Side-chain preferences of a nanobody modelled against a glutathione S-transferase

The target was a glutathione S-transferase from Myxococcota, possibly a single domain of the protein. Its site combined helices and loops, with prolines and other nonpolar residues lying among charged ones.

Target sequence: MNPIEFVDVATAKAARGVRMVASGMVPSPWSEAAKGLFRLQGVPVRVVRFSREDAELAAWMRADNVPVVFYDDEPPRAHWAAITTLAARLGPPGALLPDDLDHRARTVGLLHEIAGEEGLGWNARLLMIHASMTSEGERGFPPPAARYLAARYGYSPAFDLDRVRARIVAALSALAARLDGGRDYLDGDRPNALDVYAATFLTPLCPIPESDCPRLQPLLRQAFGTAREELGDAVPRALVEHRSRMYERHLGWPIEL

Starting nanobody: QVQLVESGGGLVQPGGSLRLSCAASGFSINKFDMTWVRQAPGKGPEWIAVIDEDGEPFRTDSTKGRFTISRDNAKNTLYLQMTSLKPEDTALYYCAKTANHEGAFDYRGPGTQVTVSS

In silico complex, binder last:
Amino acid sequence: MNPIEFVDVATAKAARGVRMVASGMVPSPWSEAAKGLFRLQGVPVRVVRFSREDAELAAWMRADNVPVVFYDDEPPRAHWAAITTLAARLGPPGALLPDDLDHRARTVGLLHEIAGEEGLGWNARLLMIHASMTSEGERGFPPPAARYLAARYGYSPAFDLDRVRARIVAALSALAARLDGGRDYLDGDRPNALDVYAATFLTPLCPIPESDCPRLQPLLRQAFGTAREELGDAVPRALVEHRSRMYERHLGWPIEL
Amino acid sequence: QVQLVESGGGLVQPGGSLRLSCAASGFSINKFDMTWVRQAPGKGPEWIAVIDEDGEPFRTDSTKGRFTISRDNAKNTLYLQMTSLKPEDTALYYCAKTANHEGAFDYRGPGTQVTVSS
């Protein structure tokens, strides 16, 4: 059962429970992780596709970035950590995030290396921005998108491709090590938040077949292939297999945008 | 209702020139990033040129300065001036309206065919 329901903004504003504004045209890892967290917990979610043109949406979300999550009358959450904490609270204790404080702290620390500033997702975006900036948009994002995203991600002439690549490789290596010994999941015998983030954040680095995300526009699919080109065989096979496992067993194919 | 209709394509000899037009209705082209995309037979689509909301043009290195994007806000029309055309420029050319900050488009036209025959 897919608990995700796409609705218009009026329906989402009138509803109770979890409502989310998410990317509707790209499998943005932050938006896909947010959808994945609630899906893993079995929590129904009403999703509104982000649109720059929708003034009612802009007024409601009070943020210029997605995902944004609403729960009943609580203040909206626009940060990956706050969204993750909410998803954990709405499911069984200890399921999405560990209850043990030390274990939880290590888990959240790794999540930051995936989803946080200077983490895996951040650096993957920098790779695609850099490719665009150095090819006049032939590779990576289209030029106006690259310019907008460059400001958001702090891209500058001081960009160091080798350093960014090394940080990505280090993050991937740390995650892959958790699958040593043939383990299916990154933190024990069952999937938790770490598995959702690792799987969803792999997509910008290792693009998926068209049948697995049919709404992704061909030009943007080509742009996402740019990060794979920069990384080559540095993306561990175990993480690609883990992503397939997560989507087959828990997150669902095709990716709905 | 948003519509984009391209025109100006056709058969041209190598070294020739064409000017493509994209007539827009249902929105003002100066409020969005607008783009020209081409798709050759059997190949993936390729960004050719973009003009942002402020009118600043961008083009890919593959055209090497041979193509120029422009717009006429009063006519609500986007243009692509193509010069020094080569057989590899043979493709379906279409314009598109950008929908998000990552360059996805929510509307595109049906396109106009450009054929450069040697």

All structures were predicted, and differences in binding were computed from them rather than measured. Residues were numbered sequentially along each chain, not by an antibody scheme. Each variant was made from, and compared with, the best so far, called the working design.

The first variant combined F32Y in CDR1 with K97T in CDR3. Both original residues met the target's Glu53, Phe32 by packing and Lys97 through a salt bridge. Predicted binding was weaker. Tyr32 reached target Arg52 as well as Glu53, but Thr97 made no lasting contact, and other CDR3 contacts disappeared. The lost salt bridge may have contributed.

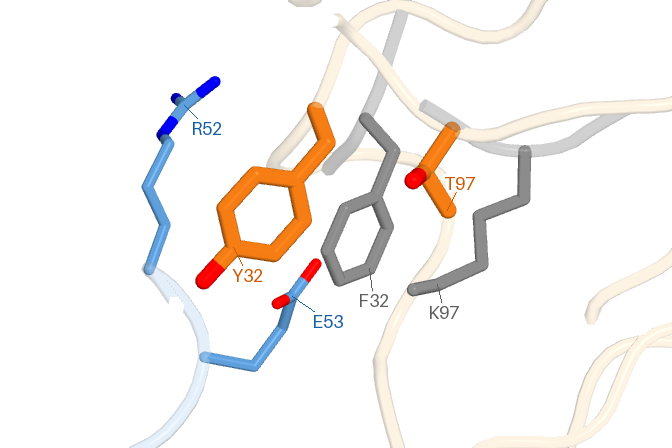
F32Y and K97T near target Arg52 and Glu53, with old side chains gray, new ones orange and target residues blue. In every panel, a dashed line is a polar contact in that particular model; the description keeps to bonds found in a majority of the models.

F58R and K97L replaced a CDR2 ring resting on target Pro143 and Pro144, together with the same salt-bridging lysine. This variant was a far poorer predicted binder. It could not be placed reliably on the target, perhaps because packing and charge pairing were disturbed at once.

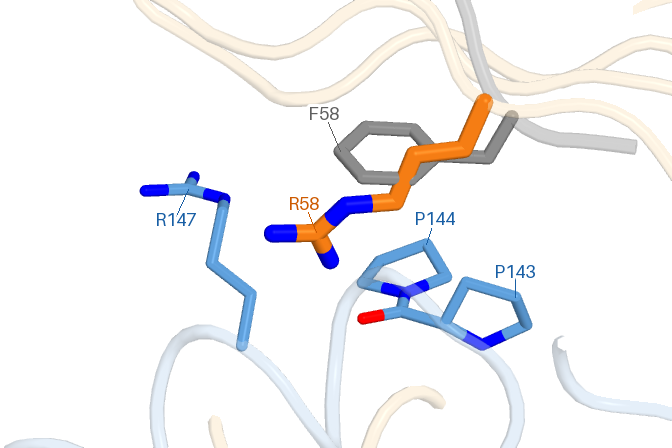
F58R beside target Pro143, Pro144 and Arg147.

H101K changed a CDR3 histidine that lay against target Arg52 and Tyr148. Predicted binding strengthened, and the change was kept. Lys101 retained only the Tyr148 contact, but binder Lys31 gained a backbone hydrogen bond to target Arg52, and binder Glu102 moved from target Phe141 to Tyr148 and Leu149. The flexible lysine may have let its neighbors settle more favorably.

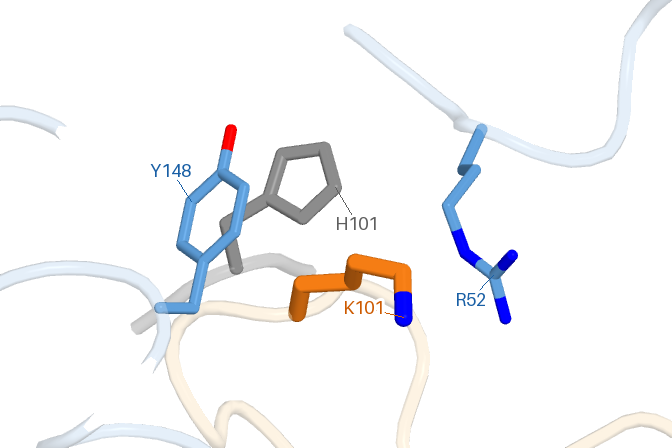
H101K with target Arg52 and Tyr148.

F32S and D52Y altered Phe32, which now only grazed target Arg52 and Glu53, and Asp52 of CDR2, which lay on target Pro144. The result was a poorer predicted binder. Tyr52 met target Pro143 and Arg147 and hydrogen-bonded to the Pro143 backbone. However, binder Glu53 lost its salt bridge to target Arg52, and binder Phe58 left Pro144, suggesting that the added bulk displaced useful contacts.

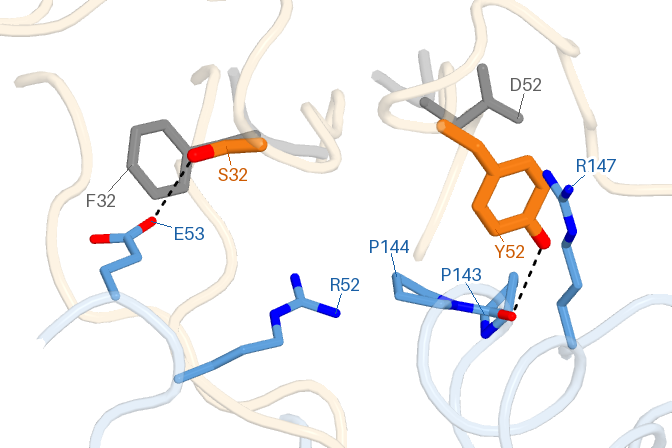
D52Y and F32S among target Arg52, Glu53, Pro143, Pro144 and Arg147.

F105L replaced a CDR3 residue that packed against target Leu219 and made a backbone hydrogen bond to target Gln217. Predicted binding weakened. The hydrogen bond survived but the packing did not, so leucine was probably too short to stand in for the ring.

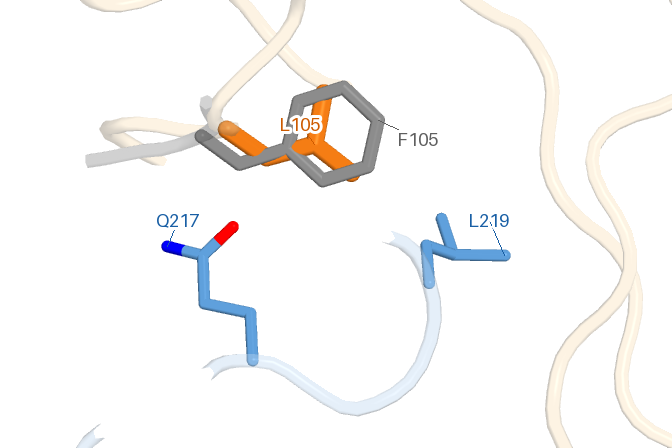
F105L near target Gln217 and Leu219.

F58E was paired with E102V. Phe58 had covered target Pro143, Pro144 and Arg147, while Glu102 had leaned on target Tyr148 and Leu149. Predicted binding was much weaker, and no dependable arrangement of the complex emerged. A carboxylate would be a poor substitute for a ring against prolines, although the two effects could not be separated.

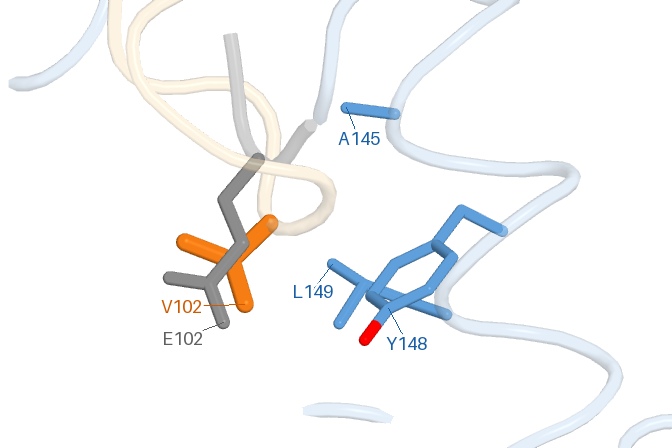
E102V beside target Ala145, Tyr148 and Leu149.

D33N removed the charge from a CDR1 aspartate that just brushed target Pro144. It gave a poorer predicted binder. Asn33 made the same marginal contact, which left the difference unexplained.

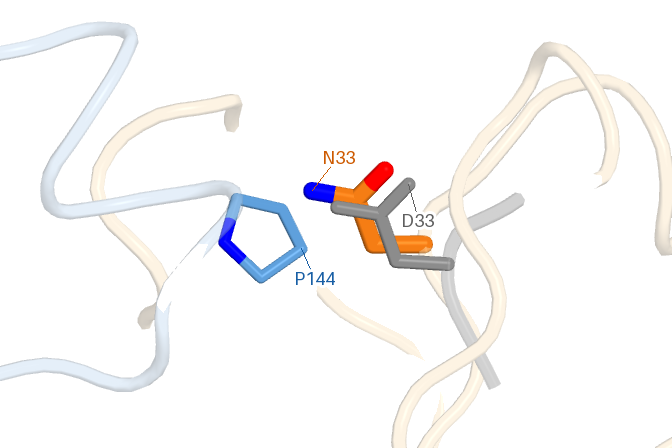
D33N next to target Pro144.

D52I and D106F made two aspartates hydrophobic. Asp52 had rested on target Pro144, and Asp106 of CDR3 on target Met25, close to the like charge of target Glu53. Predicted binding was far weaker, with no reliable binding geometry. Any relief of repulsion was apparently outweighed, possibly by added bulk or lost polarity.

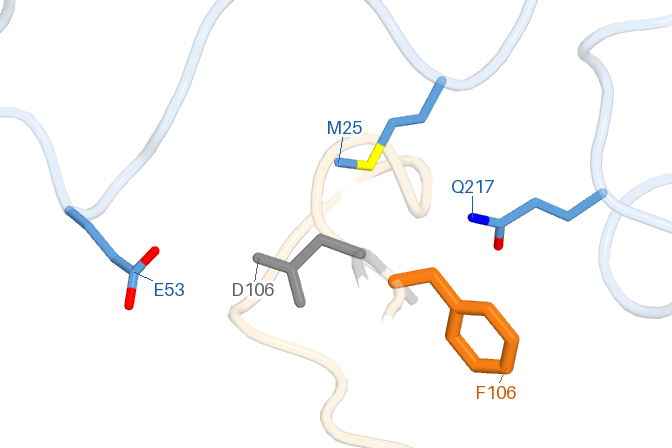
D106F, overlaid on the earlier design's pose, with target Met25, Glu53 and Gln217.

N30S and G103F changed a CDR1 asparagine with no persistent target contact and a CDR3 glycine that skimmed target Ala145 and Leu220. The variant was a better predicted binder and became the working design. Ser30 remained uninvolved, whereas Phe103 packed against target Phe141, Pro142 and Leu219. Covering this nonpolar patch plausibly outweighed the loss of binder Lys31's hydrogen bond, although neither change was tested alone.

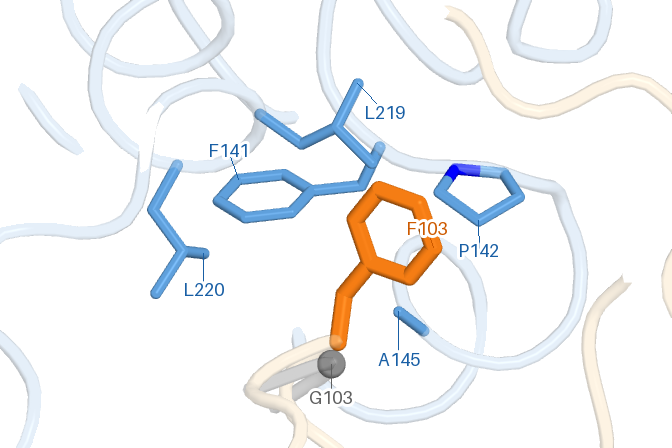
G103F among target Phe141, Pro142, Ala145, Leu219 and Leu220.

F58Y added a hydroxyl to the ring lying on target Pro143, Pro144 and Arg147, while T98D replaced a CDR3 threonine lacking a stable target contact. Predicted binding was stronger, and both changes were carried forward. Tyr58 preserved the packing and hydrogen-bonded to Arg147, which lost a salt bridge to binder Glu56. Asp98 found no steady partner, but binder Asn100 gained contact with target Phe50. The benefit could have come from the hydroxyl, an adjustment of CDR3, or both.

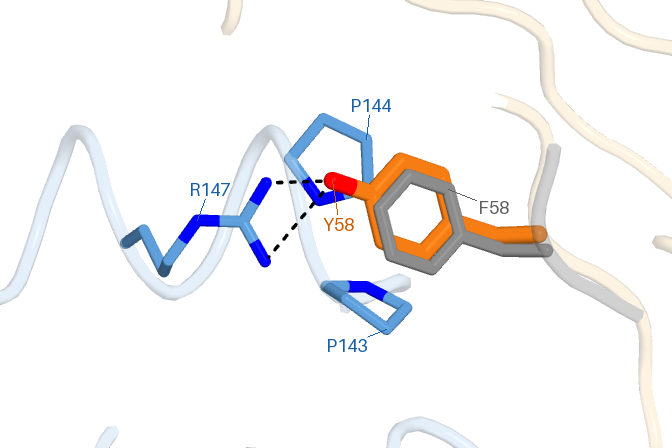
F58Y with target Pro143, Pro144 and Arg147.

E102A shortened a glutamate that by then lay only loosely against target Val26, Phe141, Tyr148 and Leu220. This produced a poorer predicted binder. Alanine still grazed Phe141 and Leu220 but no longer reached the other two, so the glutamate's length or charge may have mattered.

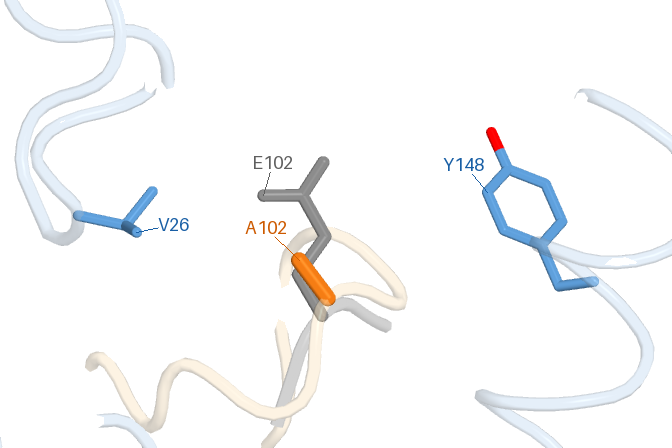
E102A near target Val26 and Tyr148.

E102V changed the same glutamate, and the accompanying D106P replaced the aspartate resting on target Met25. Predicted binding was weaker. Val102 kept the glutamate's light contacts and Pro106 still met Met25, so the contacts offered no explanation. Lost charge or a more constrained backbone remained possible causes.

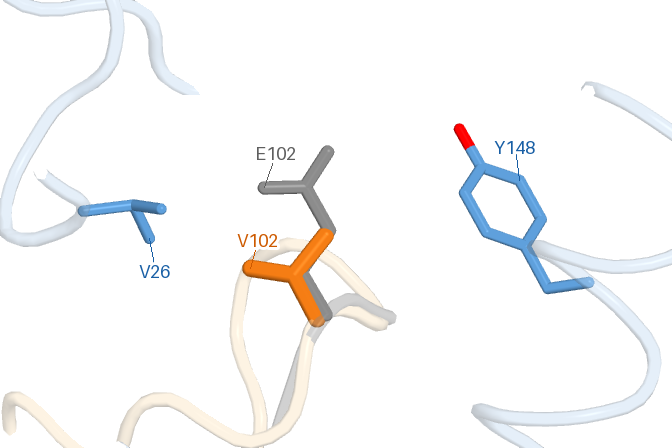
E102V near target Val26 and Tyr148.

F32N and K101E replaced the ring on target Glu53 and the lysine now lying against target Arg52 and Tyr148. A far poorer predicted binder resulted. Asn32 scarcely reached Glu53, Glu101 kept only Arg52, and binder Asn100 lost both its packing on target Phe50 and its hydrogen bond to the Arg52 backbone. Placing an acid near arginine evidently did not make up for these losses.

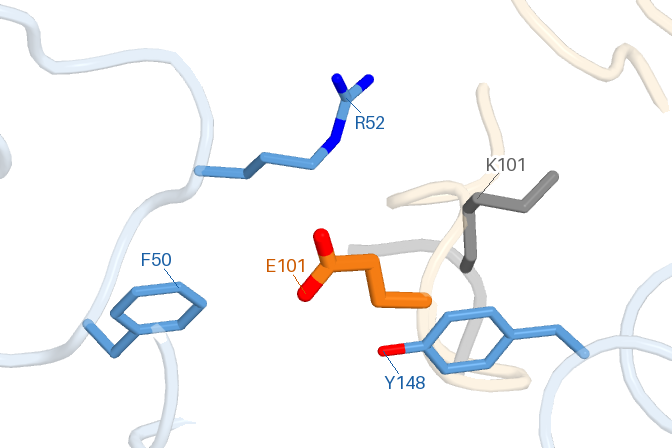
K101E with target Phe50, Arg52 and Tyr148.

D33K and K101N altered the aspartate at the edge of target Pro144 and the lysine contacting target Arg52 and Tyr148. Together they weakened predicted binding. Lys33 packed more closely on Pro144, but Asn101 held only Tyr148, and binder Thr60 left target Glu138. Either the charge reversal or the loss of the long, positive Lys101 could have been responsible.

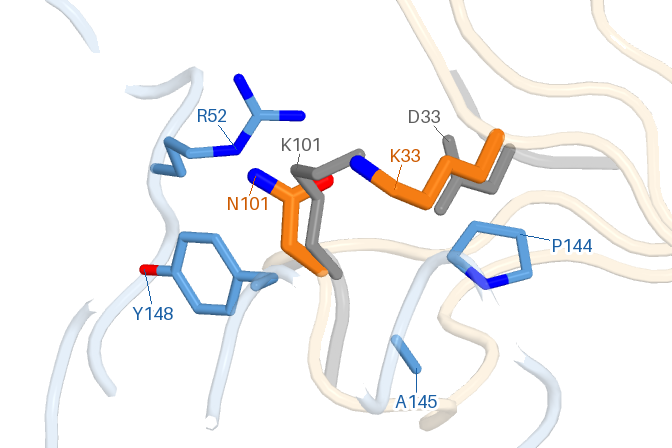
K101N and D33K among target Arg52, Pro144, Ala145 and Tyr148.

Y58M was combined with A99Y. Tyr58 had spanned target Pro143, Pro144 and Arg147, while Ala99 of CDR3 had lightly touched target Met25 and Arg52. Predicted binding became much weaker. Tyr99 reached target Gly24 and hydrogen-bonded to the backbone of target Phe50, but Met58 lost Pro144 and the hydrogen bond to Arg147. Binder Trp47 and Val50 also parted from target Gly137 and Pro142, respectively, suggesting a wider loosening around CDR2.

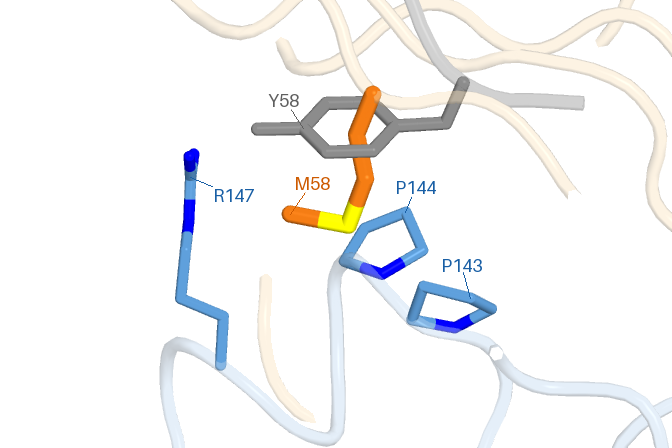
Y58M beside target Pro143, Pro144 and Arg147.

S28T and D33N changed a CDR1 serine without a lasting target contact and the aspartate bordering target Pro144. Predicted binding was essentially unchanged, and the working design was retained. The contacts were also unaltered. Because D33N alone had been unfavorable earlier, its cost may have depended on the surrounding sequence.

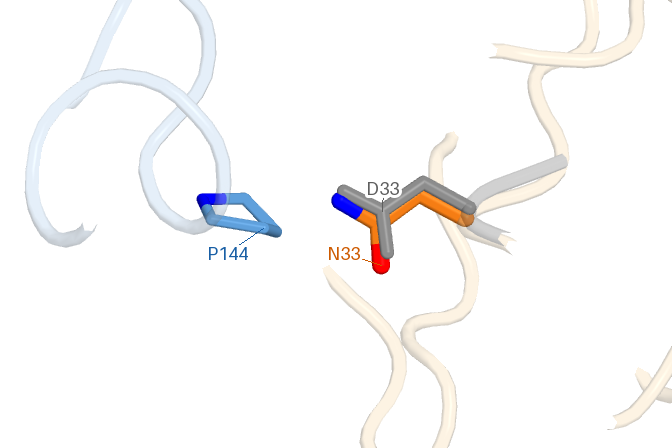
D33N with target Pro144.

D52M and K101Y replaced Asp52, which lay on target Pro144 and formed a salt bridge with target Arg147, and Lys101, which met target Arg52 and Tyr148. The variant was a much poorer predicted binder, and its position on the target was uncertain. Methionine could not have kept the salt bridge, and tyrosine may have fitted poorly in the lysine's place.

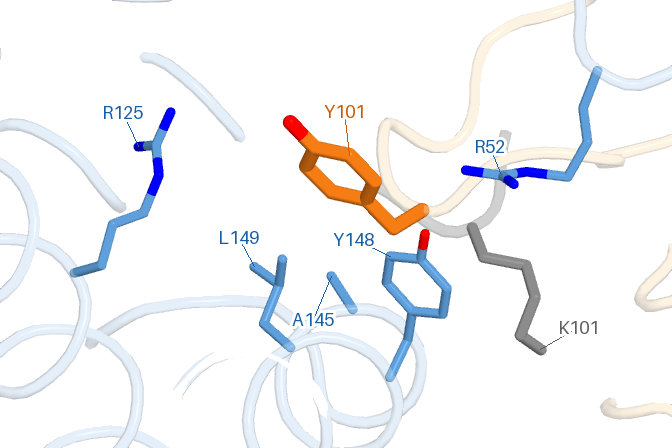
K101Y among target Arg52, Arg125, Ala145, Tyr148 and Leu149.

The best design overall carried N30S, F58Y, T98D, H101K and G103F. It was a far better predicted binder than the starting nanobody, and its interface was modelled with confidence.

Final nanobody: QVQLVESGGGLVQPGGSLRLSCAASGFSISKFDMTWVRQAPGKGPEWIAVIDEDGEPYRTDSTKGRFTISRDNAKNTLYLQMTSLKPEDTALYYCAKDANKEFAFDYRGPGTQVTVSS

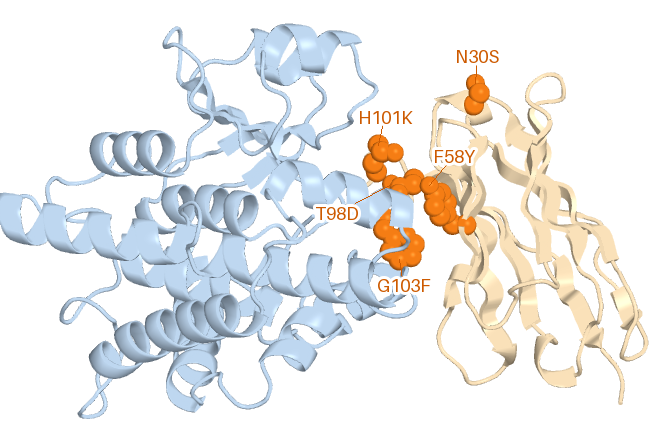
The final complex, with the target pale blue, the binder pale orange and side chains that differ from the start as orange spheres.

Taken together, the predictions favored aromatic cover over the target's nonpolar surface. Binder Phe103 lay on target Phe141, Pro142 and Leu219, and binder Phe105 also met Leu219. Binder Tyr58 covered target Pro143 and Pro144 while hydrogen-bonding to Arg147. The binder's Val37, Pro45, Trp47 and Val50 extended this packing, although they were never varied.

Around that core, the predictions favored lysine at binder position 101, against target Arg52 and Tyr148, and glutamate at binder position 102. Paired changes gave less direct support for keeping binder Asp52 opposite target Arg147, binder Phe32 and Lys97 near target Glu53, and binder Asp106 on target Met25. Changes to avoid, on this computed evidence, included shortening binder residues 102 or 105 and, in the combinations tried, removing the ring at 58, putting bulky uncharged residues at 52, or removing the positive charge at 97 or 101. New contacts did not ensure stronger predicted binding when established ones were lost alongside them.